# A minibinder at the tryptophan site of a GNAT acetyltransferase

A tryptophan sits on a helix of the target, a GNAT family N-acetyltransferase from the Terrabacteria group, in a patch of nonpolar side chains bordered by charged ones. A 67-residue minibinder is modelled against this patch. All structures and outcomes here are computed, and none is measured.

Target: MTRFDLSAQSGEITIRPLSAADYEVWFTGFENRGPSQNPYDDGRMDMSICSPEWFEGLVAKHQEFALADKQYIFGVFNESGEHLGMLDVVTLERGSFQWCEIGYLIHNQFWRRGYAYHALQALLKLLDTELNFHRVEAHVSDGNEPSMGLLKKLGFTYEGVRKNFIYEGDAWVDKHIYSLNLNEREPN

Starting binder: EKKLTKKEVKKYIKAFLLLQRGGSSISVDEVQEFVEEEFDIDDDDDDEVDITLEELQKAFFKFIDER

The predicted pose of the binder on its target:
């Protein structure tokens, strides 16, 4: 069985899958988060629930989903080897669509340093060149202006709102759809 | 080994989804319903449930596998 090991860089940022050896830096990244700074930031986490053994299970699941083309999860690392956050890619439909949805998280102690921008730039390269996606969507919560601004800076186009699209926070909520079409290649 | 409250189960499921990054399409309620069926839990706000953290972690991964 082949291991999923795609990696990319942009600026000082490297994105790559987690491995079991990443436990300490991954734990530290989450442990050092400050309080929530806005409604779209989860803030602090209780890391006492995350043993090394549980983390090995997490890593194994990430590998399983990537090898199945269901989902791709990357850690975000700087030159010092700190875990800055994570990216995820969900395959929505292959075939004539080559379509995915993305999400990202940078730990709030690392905000306003350009890390999200570079992490997403590196991701878009992998989605285009290695994972053969054409269409990338980001689904942004109403009022999340920082995320919308970042996506515009990355070249995403605003396409509109899906009303009451997903159940979250005890309500059906709207999602704003941003898209980027990576290439003009024919689907397989 | 400590048994969990229903409130702790919901809180830890939220944490697991964030840490697994299972995508925006998985709700806490879906996982909680699966766990309640797996352990035959009645909907009672005050009771401890017969689940430890280790059992909850295992059930979470089982939900992800079967999805």
């Amino acid at each position: 069985m082949t291991r999923f090991d795609l990696s990319a860089q942009s600026g000082e940022i490297t994105i790559r899958p987690l491995s079991a050896a990443d436990y300490e830096v991954w734990f530290t990244g989450f442990e050092n988060r400050g309080p929530s700074q806005n409604p779209y930031d989860d803030g602090r986490m209780d890391m006492s629930i995350c043993s090394p053994e549980w983390f090995e299970g997490l890593v194994a699941k990430h590998q399983e989903f990537a090898l199945a083309d269901k989902q791709y999860i990357f850690g975000v690392f700087n030159e010092s080897g700190e875990h800055l956050g994570m990216l995820d890619v969900v395959t929505l439909e292959r075939g004539s669509f080559q379509w995915c949805e993305i999400g990202y998280l940078i730990h709030n102690q690392f905000w306003r340093r350009g890390y999200a921008y570079h992490a997403l730039q590196a991701l878009l390269k992998l989605l285009d060149t290695e994972l053969n996606f054409h269409r990338v969507e980001a689904h942004v919560s109403d009022g999340n202006e920082p995320s919308m601004g970042l996506l515009k800076k990355l070249g995403f186009t605003y396409e509109g709102v899906r009303k009451n699209f997903i159940y979250e926070g005890d309500a059906w909520v709207d999602k704003h759809i941003y898209s980027l079409n990576l290439n003009e290649r024919e689907p397989n | 080994e400590k048994k969990l409250t229903k409130k702790e189960v919901k809180k830890y499921i939220k944490a697991f989804l964030l840490l697994q990054r299972g995508g925006s399409s998985i709700s806490v309620d879906e996982v909680q319903e699966f766990v309640e069926e797996e352990f035959d839990i009645d909907d009672d706000d005050d009771d401890e449930v017969d689940i430890t953290l280790e059992e909850l972690q295992k059930a979470f991964f089982k939900f992800i596998d079967e999805r």

Each candidate makes two changes to the running best, initially the starting binder, and is compared with it. Changes carry forward only where stated.

## The surface around target I49 and W54

What follows from F to R at position 16 and L to K at position 53?

Prediction: Affinity decreases sharply in the model. Binder F16 covers target I49 and W54, and binder L53 also touches I49. With both charged, no reliable pose emerges, plausibly because this nonpolar surface cannot compensate for burying charge.

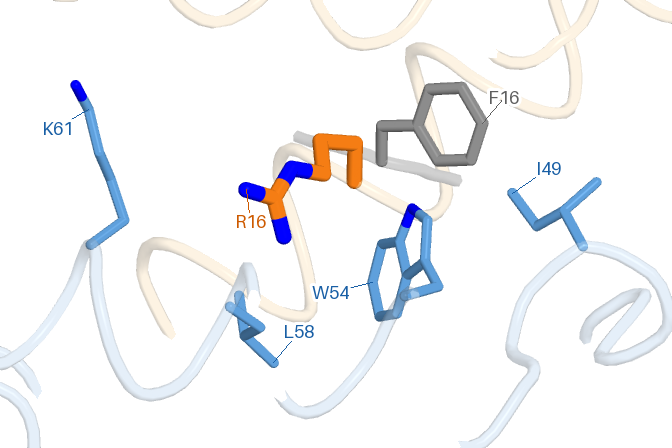
F to R at position 16 near target I49, W54, L58 and K61, with the old side chain gray, the new orange and target residues blue. In every panel, a dashed line is a polar contact in that particular model; some don't hold up in repeat predictions, and the text doesn't count them.

How does A to V at position 15 fare with Q to R at position 57?

Prediction: The score is essentially unchanged. Valine reaches target M45 and I49, which alanine only grazes. Arginine, like glutamine, hydrogen-bonds to the target's I49 backbone and lies against W54.

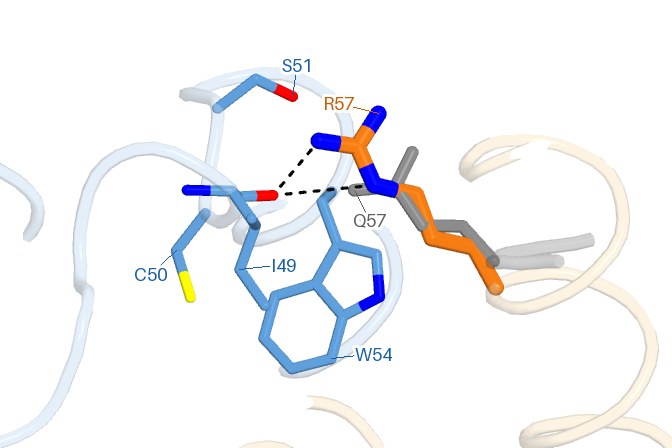
Q to R at position 57 beside target I49, C50, S51 and W54.

What about F to D at position 16 and F to V at position 61?

Prediction: This candidate underperforms badly in silico and has no dependable pose. Binder F61 spans target W54, G57, L58 and K61, so both rings flanking W54 disappear together, and their separate costs are unknown.

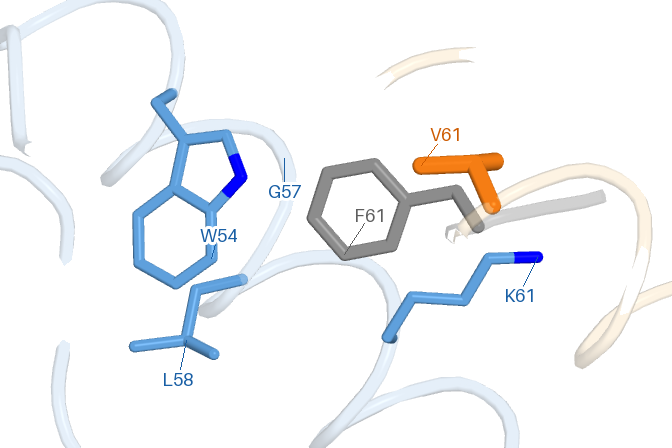
F to V at position 61, laid onto the earlier design's pose, with target W54, G57, L58 and K61.

What comes of D to N at position 29 and F to Y at position 61?

Prediction: Computed affinity holds level. Position 29, on helix 2, stays at the fringe near target Y167. Tyrosine keeps only target K61 among phenylalanine's partners, and the contacts do not explain why this costs so little.

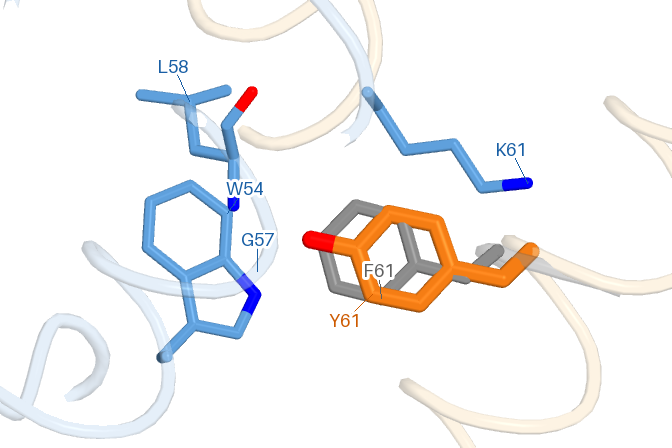
F to Y at position 61 beside target W54, G57, L58 and K61.

## The binder loop and the helix faces

What happens with S to R at position 25 and D to R at position 29?

Prediction: The candidate is superior by the score and becomes the running best. The loop serine only brushes target I166, whereas arginine forms a salt bridge with target E101. Position 29 remains marginal. The bridge may help, as may added positive charge on an acidic binder, but neither change is isolated.

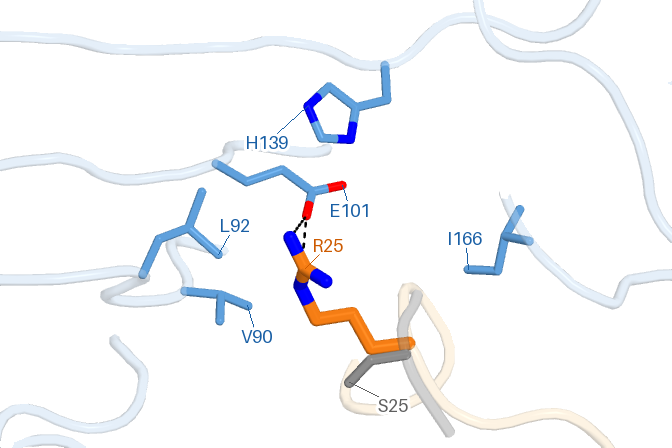
S to R at position 25 among target V90, L92, E101, H139 and I166.

How does F to R at position 16 do alongside D to L at position 65?

Prediction: Modelled affinity decreases steeply, and the pose is uncertain. Leucine cannot make aspartate's salt bridge with target K61. Still, charge at position 16 is common to every lost pose so far, making it the likelier cause.

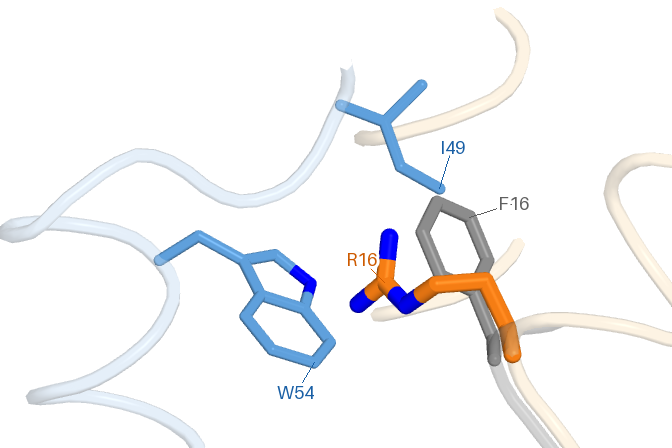
F to R at position 16 against target I49 and W54.

What results from L to A at position 53 and Q to D at position 57?

Prediction: The pair is far inferior by the score. Alanine loses target I49, and aspartate trades the I49 backbone hydrogen bond for one to target W54. Binder F61 also leaves target W54, G57 and L58. Helix 3 seems to lose its seating, which new contacts with target D46 and Y167 do not offset.

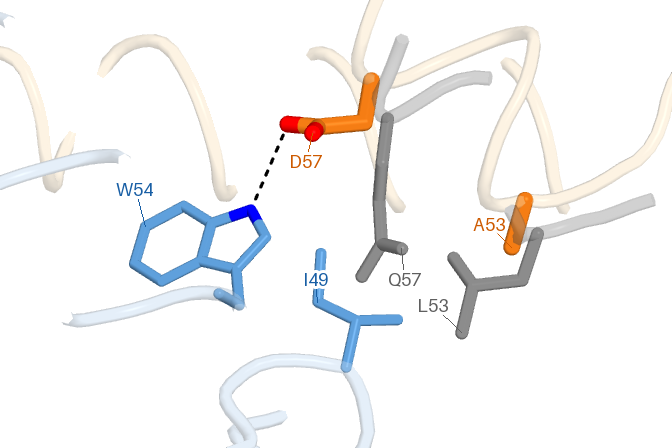
Q to D at position 57 and L to A at position 53 near target I49 and W54.

And Y to M at position 12 with Q to Y at position 57?

Prediction: The candidate underperforms in silico. Methionine preserves the contact with target I49. The new tyrosine rests on target W54 but lacks the backbone hydrogen bond, a plausible cost, and binder F61 slips off target L58.

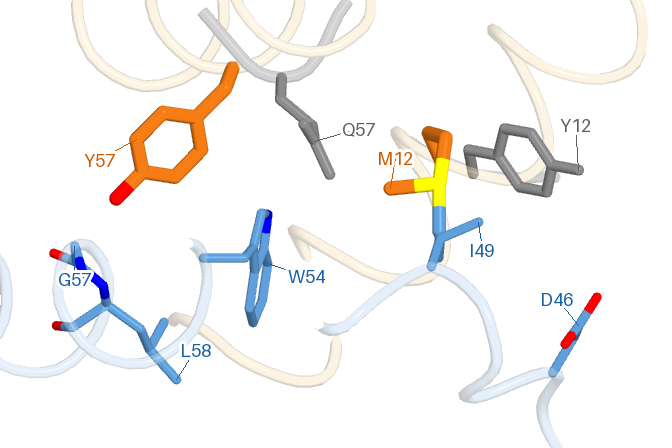
Q to Y at position 57 and Y to M at position 12 with target D46, I49, W54, G57 and L58.

Where do Y to L at position 12 and A to D at position 15 lead?

Prediction: The score hardly moves. Leucine still meets target I49, suggesting that position 12 needs no ring. Aspartate lies against target M45, and binder L19 picks up target M47.

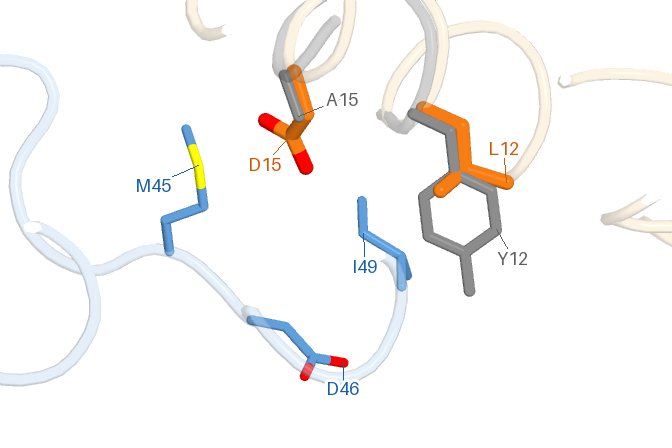
Y to L at position 12 and A to D at position 15 beside target M45, D46 and I49.

What is the effect of F to G at position 16 and R to Q at position 25?

Prediction: Predicted affinity decreases. Glycine leaves target I49 and W54 largely uncovered, neutral glutamine gives up the bridge to target E101, and binder Q20 loses target L58. The pose survives, hinting that a gap at position 16 is less disruptive than a charge.

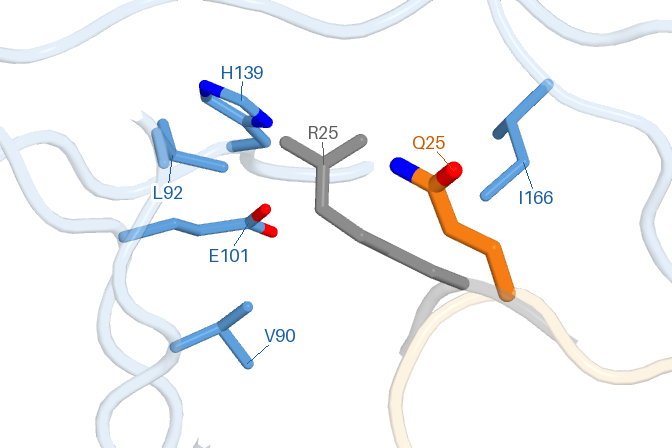
R to Q at position 25 among target V90, L92, E101, H139 and I166.

How do S to A at position 27 and F to L at position 61 compare?

Prediction: They roughly tie in silico. Serine has only a faint contact with target Y167 to lose. Leucine retains target W54 and G57, apparently enough nonpolar cover without a ring.

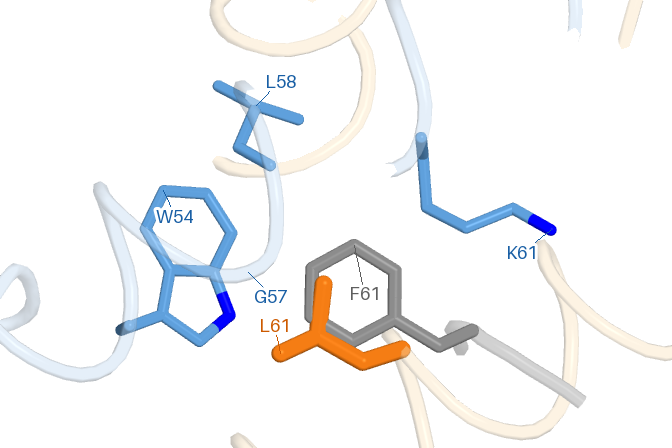
F to L at position 61 beside target W54, G57, L58 and K61.

## Helix 3 and the charged rim

What do Q to R at position 57 and I to L at position 64 bring?

Prediction: Predicted affinity increases, and both changes enter the running best. Arginine keeps the hydrogen bond to the target's I49 backbone and the W54 contact. Position 64 shifts from target F65 to K61, and binder L19 gains target M47. Arginine's earlier pairing was neutral, so leucine may matter, though the background also differs.

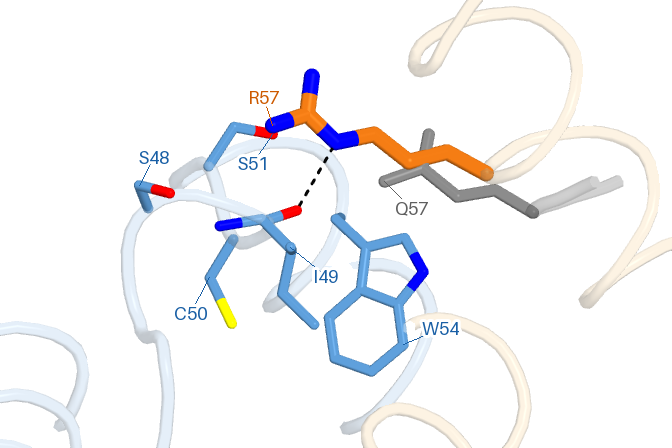
Q to R at position 57 with target S48, I49, C50, S51 and W54.

What about F to V at position 16 and R to S at position 57?

Prediction: By the score, this candidate is inferior. Valine still touches target I49 and W54, though it offers less surface. Short serine touches I49 but loses W54 and the backbone hydrogen bond. A new bridge from binder K11 to target D46 does not compensate.

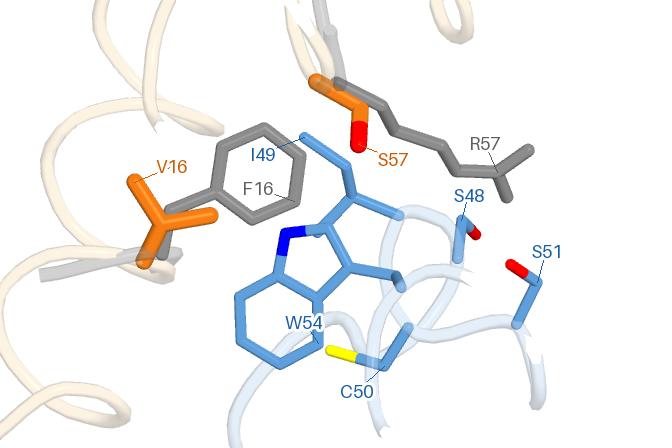
R to S at position 57 and F to V at position 16 near target S48, I49, C50, S51 and W54.

What follows from K to R at position 11 and A to Q at position 15?

Prediction: Computed affinity stays about the same. Arginine forms a salt bridge with target D46, while glutamine bonds to that residue's backbone and contacts target M45 and I49. These polar gains may merely replace interactions with water.

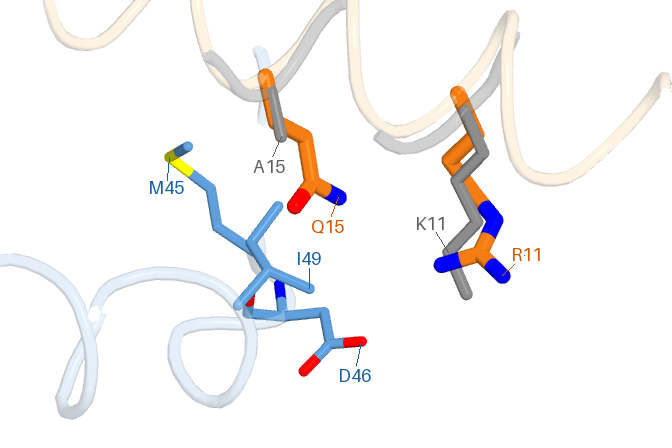
A to Q at position 15 and K to R at position 11 beside target M45, D46 and I49.

How does R to V at position 25 fare with F to L at position 61?

Prediction: The score shows no real difference. Leucine covers target W54, G57 and L58, and binder R57 adds a backbone hydrogen bond with W54. Valine abandons target E101, so that salt bridge appears dispensable here.

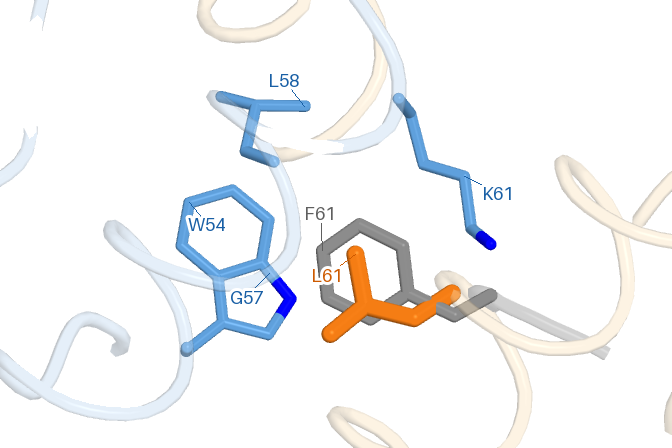
F to L at position 61 against target W54, G57, L58 and K61.

What comes of L to R at position 64 and D to G at position 65?

Prediction: The pair underperforms in silico. Arginine leaves target K61 for F65 and a hydrogen bond to target Q71. Glycine forfeits the K61 salt bridge and may fray the helix end. Losing both holds on K61 plausibly outweighs the new bond.

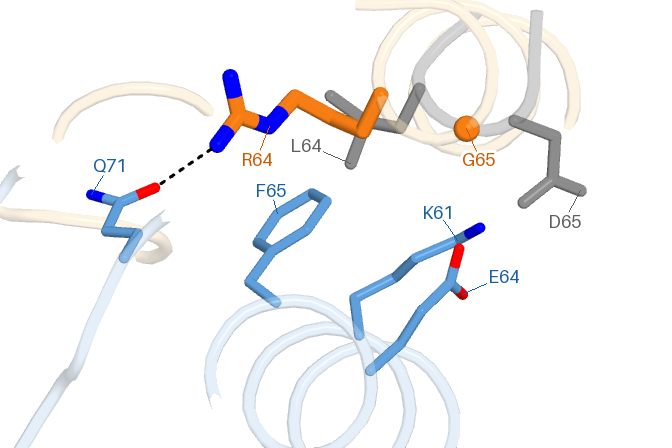
L to R at position 64 and D to G at position 65 near target K61, E64, F65 and Q71.

## The pocket around target M45

What happens with L to I at position 18 and R to G at position 21?

Prediction: This candidate outperforms the running best in silico and replaces it. Isoleucine keeps leucine's contacts with target D42 and M45. Glycine drops the salt bridge that arginine by now makes with target D88. The contacts do not explain the gain, though glycine might ease the turn out of helix 1.

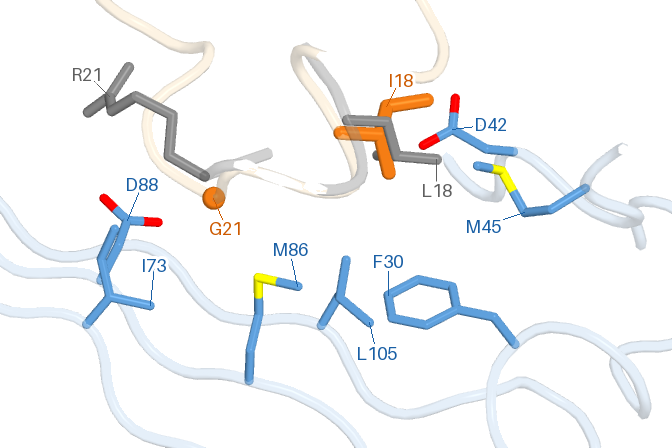
R to G at position 21 and L to I at position 18 among target F30, D42, M45, I73, M86 and D88.

And A to F at position 15 with L to I at position 19?

Prediction: Modelled affinity decreases. Phenylalanine spreads over target M45, D46, M47, I49 and C50. Isoleucine keeps target W26, F30 and W54 but loses M45 and M47. The ring may crowd the loop, or the branched isoleucine may fit the pocket less well.

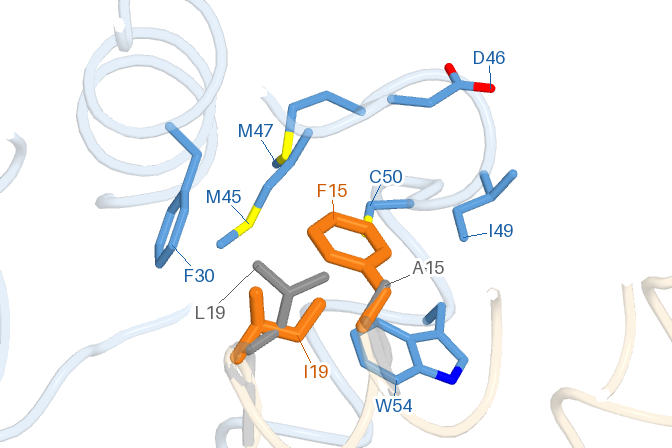
L to I at position 19 and A to F at position 15 with target F30, M45, D46, M47, I49, C50 and W54.

## The whole interface

The best design carries I18, G21, R25, R29, R57 and L64. It is far superior to the start by the score, and its interface is predicted with confidence.

Final binder: EKKLTKKEVKKYIKAFLILQGGGSRISVREVQEFVEEEFDIDDDDDDEVDITLEELRKAFFKFLDER

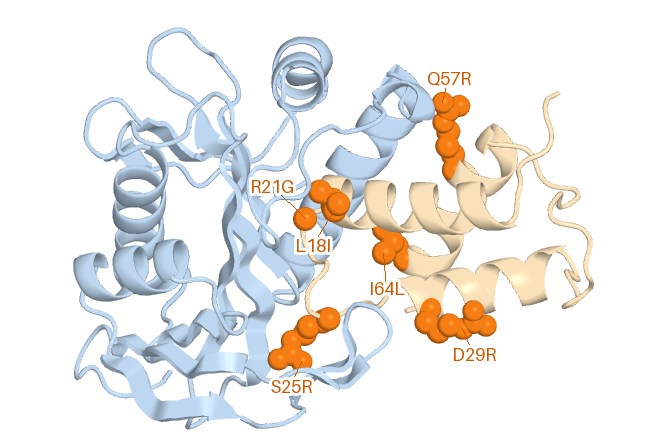
The final complex, with the target pale blue, the binder pale orange and side chains that differ from the start as orange spheres.

Because changes come in pairs, the preferences at single positions are inferences. The predictions favor nonpolar cover over target I49 and W54: phenylalanine at binder position 16, leucines at 19 and 53, and phenylalanine or leucine at 61, where tyrosine is also tolerated. Position 57 favors arginine or glutamine, long donors that reach the target's I49 backbone while lying on W54.

Around that core, the favored design has isoleucine at position 18, glycine at 21, arginines at 25 and 29, and leucine at 64 with aspartate at 65 against target K61. Positions 11, 12 and 15 accept some variety, but extra contacts there bring no predicted gain. The predictions argue against shrinking positions 16 or 53, losing the hydrogen bond from position 57, releasing target K61 from both 64 and 65, and above all placing a charge at position 16.